# Mutating a nanobody against a putative addiction module antidote protein

The nanobody in this tutorial covers a largely helical surface of a putative addiction module antidote protein from Bdellovibrionales, where aromatic side chains lie among charged ones. Every structure and binding outcome here comes from a predictive model, and none is measured.

Target sequence: MAKGAEFKKYLSNKLLDPKFAAEYIVSAIEENDSDFLNQALGDVVKAHGIADLAEETGIARQAIYAMTSKKGNPTLQNINKILNAIGLEITIKAKKSAS

Starting nanobody: QVQLQESGGGLVQAGGSLRLSCAASGSTGPLFIMGWYRQAPGKQRELVAAIFSNGSTFYANSVKGRFTISRDNAANTVYLQMNSLKPEDTAVYYCNVDERSDGYLGDDYWGQGTQVTVSS

Predicted structure:
């Protein structure tokens, strides 16, 4: 069985935990690499099941695949829909002063 | 190729402490996630603690408040300080890392494990 096709069993189960998934996504955002962030979102989406997310959000399966690919360009609306479906929400905080 | 070497396991009385270390070699950059899993005989391997590249941490409920994970990015080393140990903590503890370059979730790299035995 090919390793990359199986999706990592132990860590993927933890991505079903919203707190762990949030830490994972936030850490990926802080890498400042949009290709990596798209892939990290893809990992979370795959752990939850793309078919189930498509049904819950109303986003076509193919669109979910495309937006979470390396070259994806997801809309904020679609990101928000997917995140809400997995028990997450986007919040905004002010950056700390650098002075 | 990342290679992992765990150390620090052993036999300890309940209520005691141990500190596990895991050194990663062969990586080309900082590791995105470093963590510890454990497996007791007849049980599934479970996540104990993880630490992300931004320093945030995650702990299993069963160890929260007793275990502390930390990392030294210059040495590519992760530590698990285990305090107030219980017989239920007896397991083989495995180090696990996820290197950014793979682009996939989970650990592509595991150590051979270190035995922790907590006697009552």
């Amino acid at each position: 069985m090919a390793k990359g096709a199986e999706f990592k069993k132990y860590l993927s189960n933890k991505l079903l935990d919203p707190k762990f998934a949030a830490e994972y996504i936030v850490s990926a955002i802080e890498e400042n690499d949009s290709d990596f962030l798209n892939q990290a979102l893809g990992d979370v989406v795959k752990a939850h099941g793309i078919a189930d997310l498509a049904e819950e959000t109303g986003i076509a399966r193919q669109a979910i695949y495309a937006m979470t690919s390396k070259k994806g360009n997801p809309t904020l609306q679609n990101i928000n829909k997917i995140l809400n479906a997995i028990g997450l929400e986007i919040t905004i905080k002010a950056k700390k002063s650098a002075s | 190729q990342v290679q992992l070497q765990e150390s620090g396991g052993g036999l300890v009385q309940a209520g005691g402490s141990l500190r596990l270390s895991c050194a990663a070699s062969g990586s080309t950059g900082p590791l995105f996630i470093m963590g510890w899993y454990r497996q007791a005989p007849g049980k599934q391997r479970e996540l104990v603690a993880a630490i992300f590249s931004n320093g945030s941490t995650f702990y299993a409920n069963s160890v929260k408040g007793r275990f502390t994970i930390s990392r030294d990015n210059a040495a590519n080393t992760v530590y698990l300080q285990m305090n107030s140990l219980k017989p239920e903590d007896t397991a083989v503890y495995y180090c696990n890392v996820d290197e950014r370059s793979d682009g996939y979730l989970g650990d592509d790299y595991w150590g051979q494990g270190t035995q922790v035995t907590v006697s009552s």

Numbering runs sequentially along each chain, not by an antibody scheme. At the outset, the nanobody's CDR loops and part of its framework lie over the target's Phe7, Tyr10, Leu11, Phe20, Tyr24 and Phe36. Mutations are always in the nanobody, and each mutant is compared with the working design, the best so far.

## F58D

Phe58 in CDR2 rests on the target's Asp17, Lys19 and Phe20. What happens when it becomes aspartate?

The mutant is expected to be a weaker binder. Asp58 hydrogen-bonds to the target's Tyr10 and forms a salt bridge with Lys14, but the nanobody shifts, and its Tyr37 and Arg45 leave Tyr10. The polar gains apparently fail to cover the lost packing.

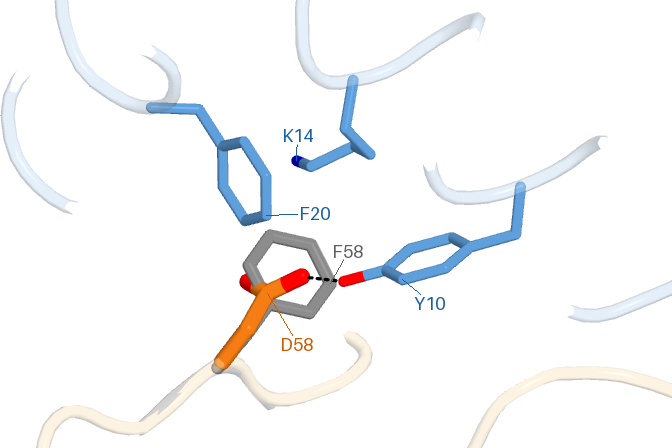
F58D with the old binder laid onto the new pose, showing the old side chain in gray, the new in orange, and target Tyr10, Lys14 and Phe20 in blue. Here and below, any dashes link polar atoms that lie close in one sampled model; the text follows the consensus of the predictions, so the two can differ.

## L105Y

Leu105 in CDR3 touches the target's Phe7, Leu11 and Tyr24. How does tyrosine fare here?

A far weaker binder is expected, and the model cannot place it reliably. A rigid ring with a hydroxyl may fit this hydrophobic patch poorly. The starting nanobody remains the working design.

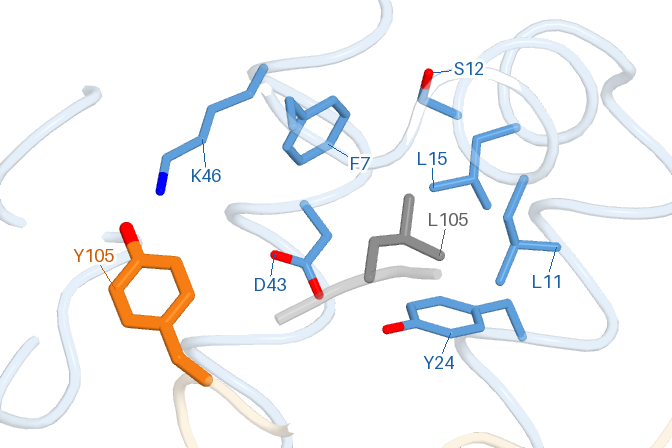
L105Y, overlaid on the earlier pose, near target Phe7, Leu11 and Tyr24.

## F52L and S56T

In CDR2, Phe52 lies against the target's Phe20, Glu23, Tyr24 and Ser27, while Ser56 hydrogen-bonds to Glu23. What do leucine and threonine do in their places?

This mutant is expected to bind far more weakly, with no dependable pose. Losing the ring may cost packing in this setting, but the two effects cannot be separated.

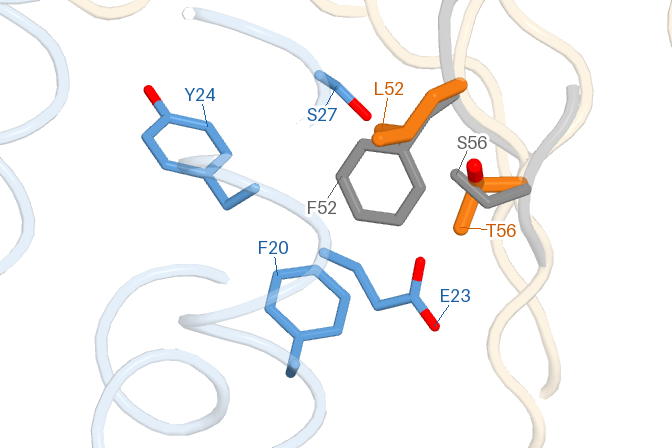
F52L and S56T, overlaid on the earlier pose, with target Phe20, Glu23, Tyr24 and Ser27.

## F52I

What if Phe52 alone, on that same target patch, becomes isoleucine?

The result is expected to be a far weaker binder, and its position is uncertain. Isoleucine branches close to the backbone and may not reach the surface that the ring covers.

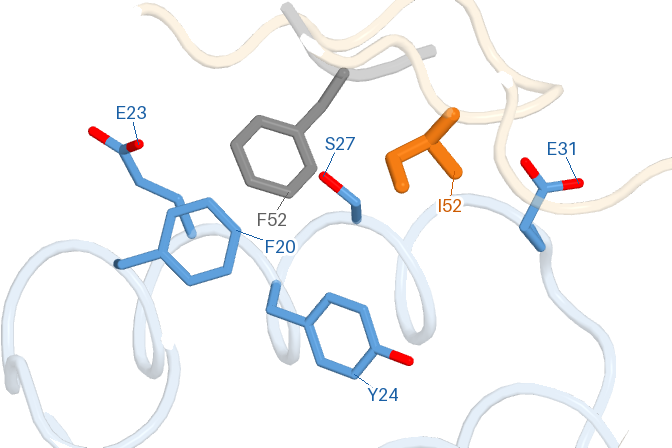
F52I beside target Phe20, Glu23, Tyr24 and Ser27.

## N54D and L105F

Asn54 in CDR2 hydrogen-bonds to the target's Ser27 and Glu30, and Leu105 meets Phe7, Leu11 and Tyr24. How do an acid at 54 and a ring at 105 compare?

Together they are expected to make a far weaker binder, without a trustworthy pose. Aspartate could repel the target's Glu30, or phenylalanine could crowd its neighbors.

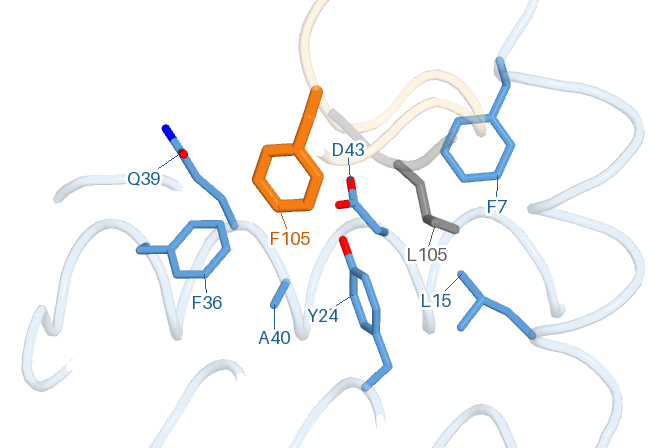
L105F, overlaid on the earlier pose, near target Phe7, Leu15 and Tyr24.

## R100F and D107W

In CDR3, Arg100 forms a salt bridge with the target's Asp33 and leans on Phe36, while Asp107 only grazes Lys8. What comes of making both aromatic?

The mutant is expected to be a far weaker binder, and no clear arrangement emerges. Phenylalanine cannot keep the salt bridge, though the bulky tryptophan may also matter.

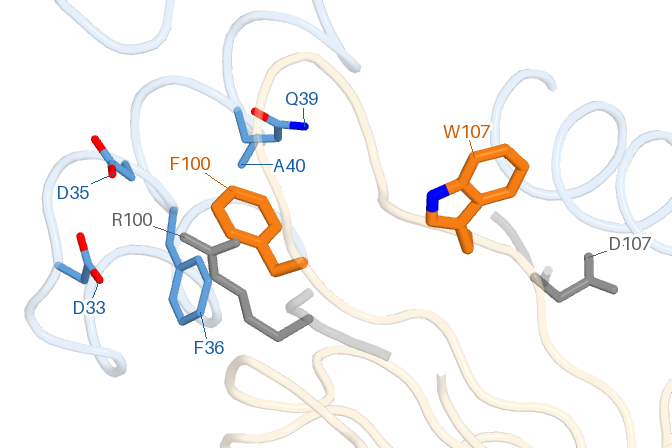
R100F and D107W with target Asp33, Asp35 and Phe36.

## F32L and R100K

Phe32 in CDR1 spans the target's Tyr24, Ser27, Ala28, Glu31 and Phe36, and Arg100 pairs with Asp33. These substitutions keep the hydrophobicity of one and the charge of the other. What is their effect?

A far weaker binder is expected, with its pose unresolved. Leucine covers less area and lysine lacks arginine's flat hydrogen-bonding head, so either could be responsible.

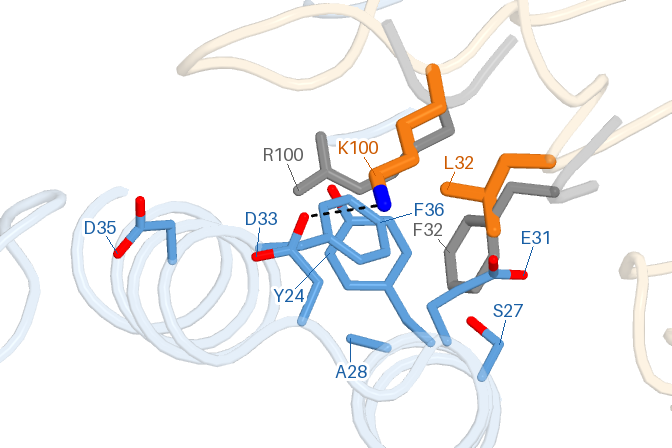
F32L and R100K near target Tyr24, Glu31, Asp33 and Phe36.

## N54Q and R100V

Glutamine lengthens Asn54, which bonds to the target's Ser27 and Glu30. Valine shortens Arg100, which reaches Asp33 and Phe36. Where does that leave the nanobody?

It is expected to be a far weaker binder, and the model is unsure where it sits. Lost charge pairing or misaligned hydrogen bonds are both plausible causes.

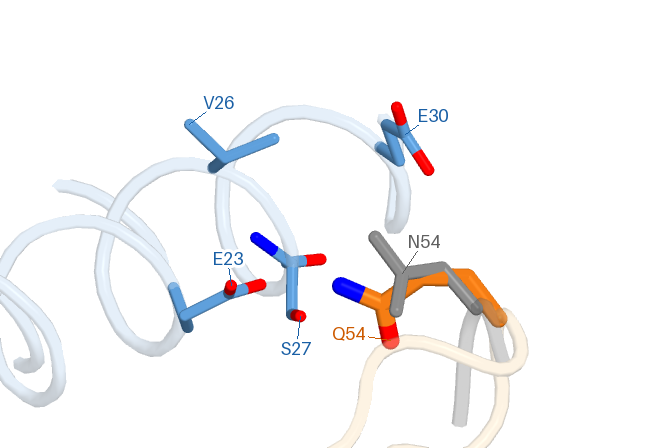
N54Q, overlaid on the earlier pose, with target Glu23, Ser27 and Glu30.

## L105S and G106V

Leu105 covers the target's Phe7, Leu11 and Tyr24, while Gly106 has no lasting contact. What follows from moving the bulk one position along?

This mutant is expected to bind far more weakly and has no reliable pose. Serine offers little hydrophobic surface, and valine may restrict a loop shape that glycine allows.

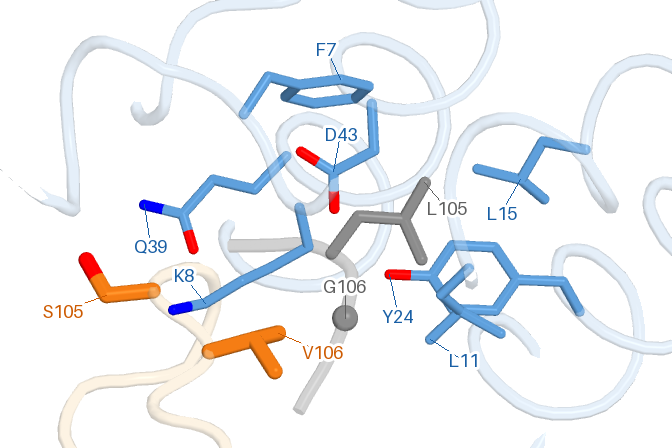
L105S and G106V, overlaid on the earlier pose, near target Phe7, Lys8, Leu11 and Tyr24.

## R100N

Arg100 still contacts the target's Asp33 and Phe36. How does a neutral, polar asparagine compare?

It is expected to give a far weaker binder, with no settled placement. This single mutation suggests that polarity cannot replace arginine's length and charge.

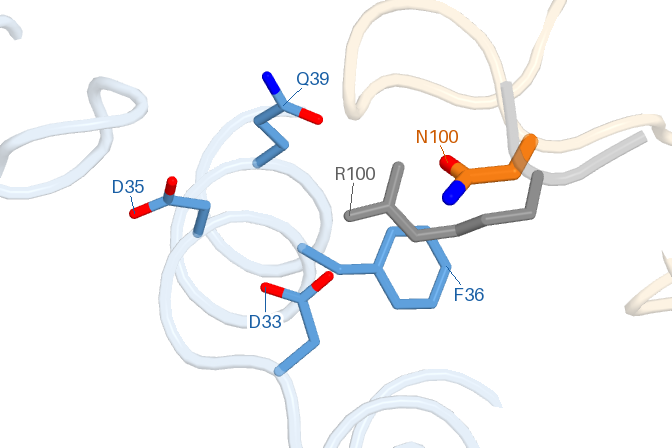
R100N, overlaid on the earlier pose, beside target Asp33, Asp35 and Phe36.

## R100I

And what if hydrophobic isoleucine replaces Arg100 beside the target's Asp33 and Phe36?

A far weaker binder is expected here too, with an uncertain pose. Isoleucine might pack on the ring but offers the acid nothing. The working design is still the starting one.

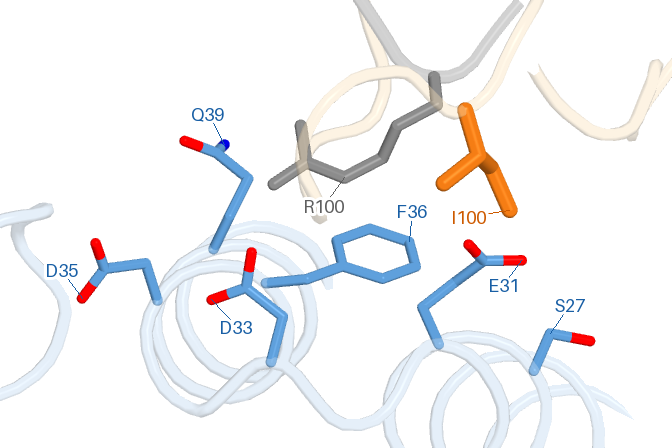
R100I with target Glu31, Asp33 and Phe36.

## D98L and D107N

Asp98 in CDR3 has no regular partner on the target, and Asp107 just brushes its Lys8. What does removing both charges do?

The mutant is expected to be a stronger binder and becomes the working design. Neither new residue touches the target consistently, but the nanobody's Asp102 gains a salt bridge with Lys70, and its Trp110 meets Phe7. The direct contacts do not explain the gain; a less negative loop may settle differently beside the target's acids.

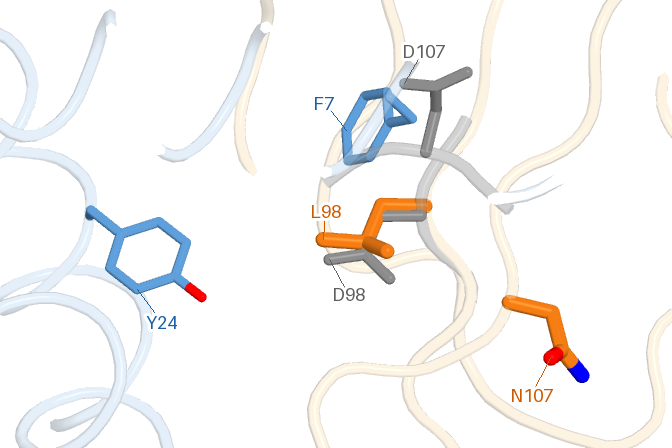
D98L and D107N with target Phe7 and Tyr24.

## F52L and F58D

Phe52 lies on the target's Phe20, Glu23, Tyr24 and Ser27, and Phe58 now touches Lys14, Asp17, Lys19 and Phe20. What happens when both rings go?

A stronger binder is expected, and both mutations are carried forward. Leu52 keeps all its partners except Ser27. Asp58 hydrogen-bonds to the target's Tyr10 and pairs with Lys14. CDR1 also repacks, bringing Phe32 onto the target's Leu11 and Ile33 onto Phe7.

Both mutations appeared earlier in mutants expected to bind more weakly. Their value therefore seems to depend on each other, on the altered CDR3, or on both.

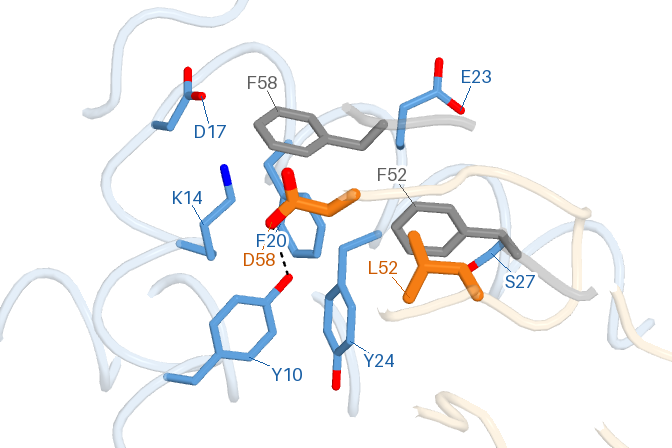
F52L and F58D among target Tyr10, Lys14, Phe20, Glu23 and Tyr24.

## P30L and D58Y

Pro30 in CDR1 touches the target's Phe36, and Asp58 holds Tyr10 and Lys14. How do leucine and tyrosine perform there?

This mutant is expected to be a far weaker binder. Leu30 meets the target's Glu31 instead. Tyr58 bonds to the Lys19 backbone and lies on Phe20 and Glu23, while the nanobody's Leu52 loses Phe20. Giving up the aspartate's partners may be costly, although losing proline's rigidity could contribute.

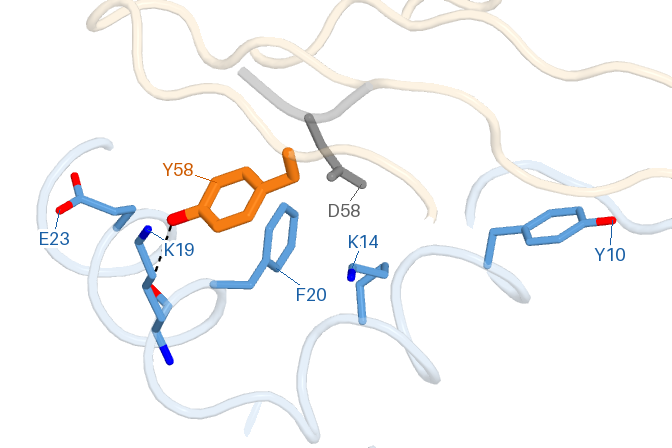
D58Y with target Tyr10, Lys14, Lys19, Phe20 and Glu23.

## S56T

Ser56 touches and hydrogen-bonds to the target's Glu23. What difference does an added methyl group make?

The mutant is expected to be a stronger binder, so it becomes the working design. Thr56 keeps the same contacts, and framework Tyr37 gains a hydrogen bond to the target's Glu6 backbone. Threonine may steady CDR2, though the contacts leave the cause open. Its earlier pairing with F52L fared badly, so the surroundings probably matter.

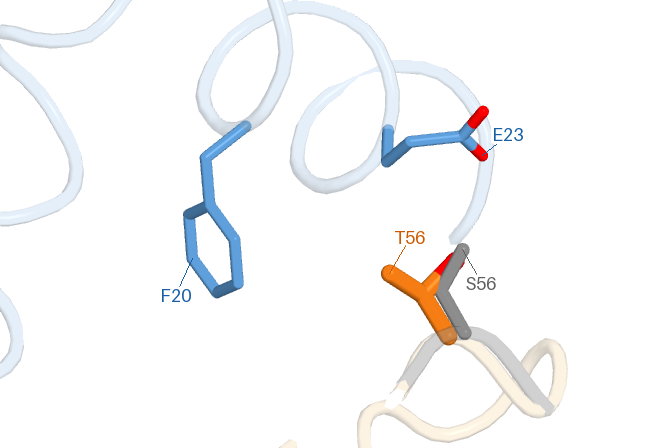
S56T beside target Phe20 and Glu23.

## F32K and S53R

Phe32 now rests on the target's Leu11 and Tyr24, and Ser53 in CDR2 hydrogen-bonds to Glu31. What do two positive charges bring?

A weaker binder is expected, and the mutations are dropped. Lys32 bonds to the target's Tyr24, touches Phe36 and pairs with Asp43, while Arg53 pairs with Glu31. The nanobody's Arg100, however, loses Tyr24, Glu31 and Asp43. The new charges seem to compete for partners that were already engaged.

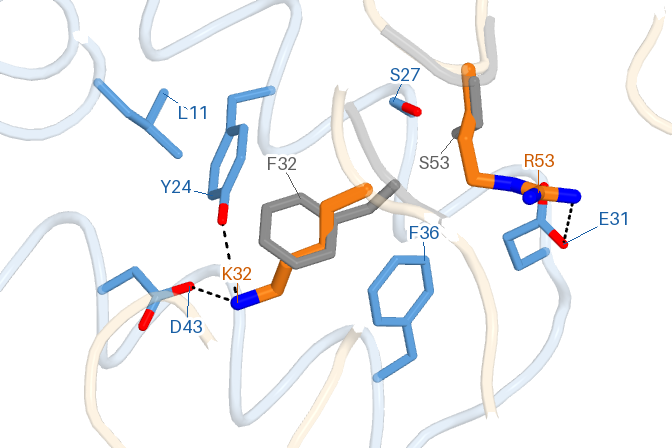
F32K and S53R near target Leu11, Tyr24, Glu31, Phe36 and Asp43.

## R100A

In the working design, Arg100 forms salt bridges with the target's Glu31 and Asp43, hydrogen-bonds to Tyr24 and leans on Phe36. What happens when it is trimmed to alanine?

The mutant is expected to be a weaker binder. Ala100 retains only Phe36, and the nanobody's Tyr104 loses its bond to the target's Ser12. Extra packing by Phe32 apparently cannot replace the polar network.

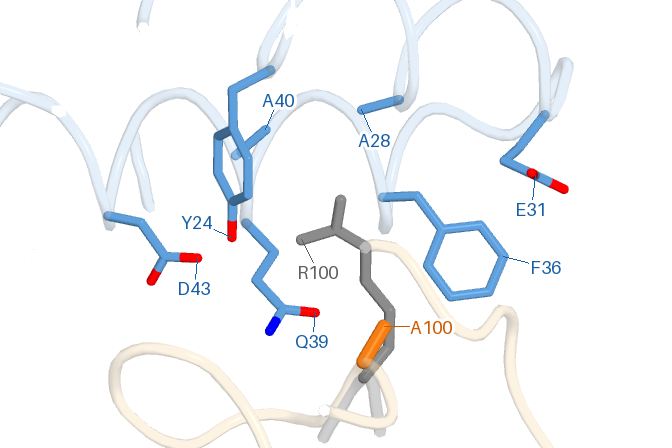
R100A with target Tyr24, Glu31, Phe36 and Asp43.

## R100D

What if the charge of Arg100, between the target's Glu31 and Asp43, is reversed?

This too is expected to give a weaker binder. Asp100 touches the target's Gln39 and sits near Asp43, which probably repels it. Elsewhere, the nanobody's Ser53 loses Glu31 and its Asp102 loses Lys70.

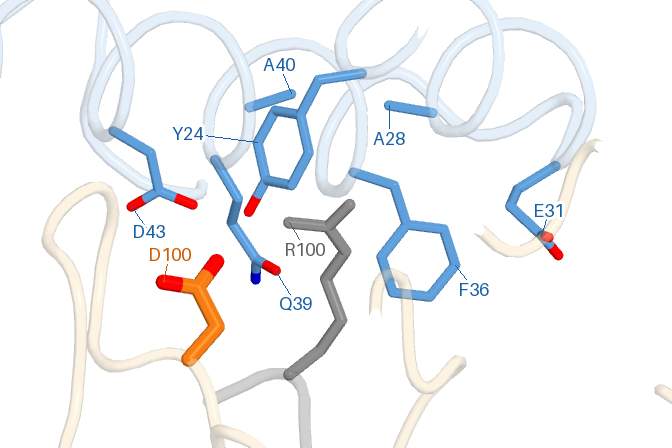
R100D near target Glu31, Gln39 and Asp43.

## What this target wants

The best design carries F52L, S56T, F58D, D98L and D107N. It is expected to be a far stronger binder than the starting nanobody, and its interface is predicted with confidence.

Final nanobody: QVQLQESGGGLVQAGGSLRLSCAASGSTGPLFIMGWYRQAPGKQRELVAAILSNGTTDYANSVKGRFTISRDNAANTVYLQMNSLKPEDTAVYYCNVLERSDGYLGNDYWGQGTQVTVSS

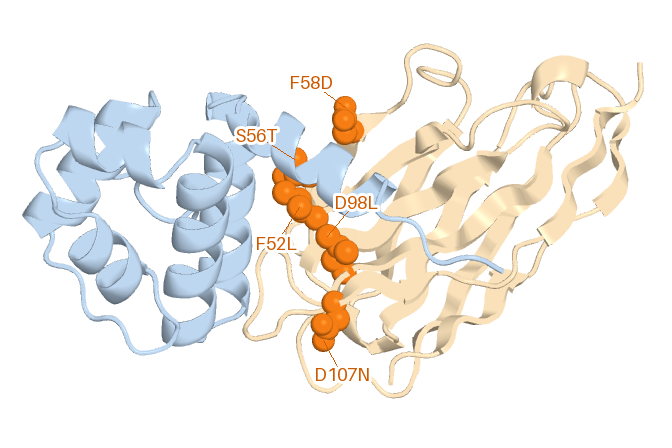
The whole final complex, with the target pale blue, the nanobody pale orange and side chains that differ from the start as orange spheres.

The predictions favor hydrophobic packing framed by well-placed polar groups. The nanobody's Phe32, Ile33, Leu98 and Leu105 together cover the target's Phe7, Leu11 and Tyr24, while Leu52 meets Phe20 and Tyr24. Framework Tyr37, Arg45 and Trp110 extend the interface to the target's Glu6.

Arginine is the clearest preference, at position 100, where it links the target's Glu31, Asp43 and Tyr24. Every mutant replacing it is expected to bind more weakly. In CDR2, the predictions favor small hydrogen-bonding side chains: Ser53 facing the target's Glu31, and Asn54 and Thr56 facing Glu23. Aspartate at 58 suits the target's Tyr10 and Lys14 in a design that also has Leu52 and neutral residues at 98 and 107.

The predictions disfavor tyrosine at 105, isoleucine at 52 in the starting context, an acid at 100, and added positive charges that compete with Arg100. They also suggest judging each mutation in its setting, since a change that costs in one design can belong to an improvement in another.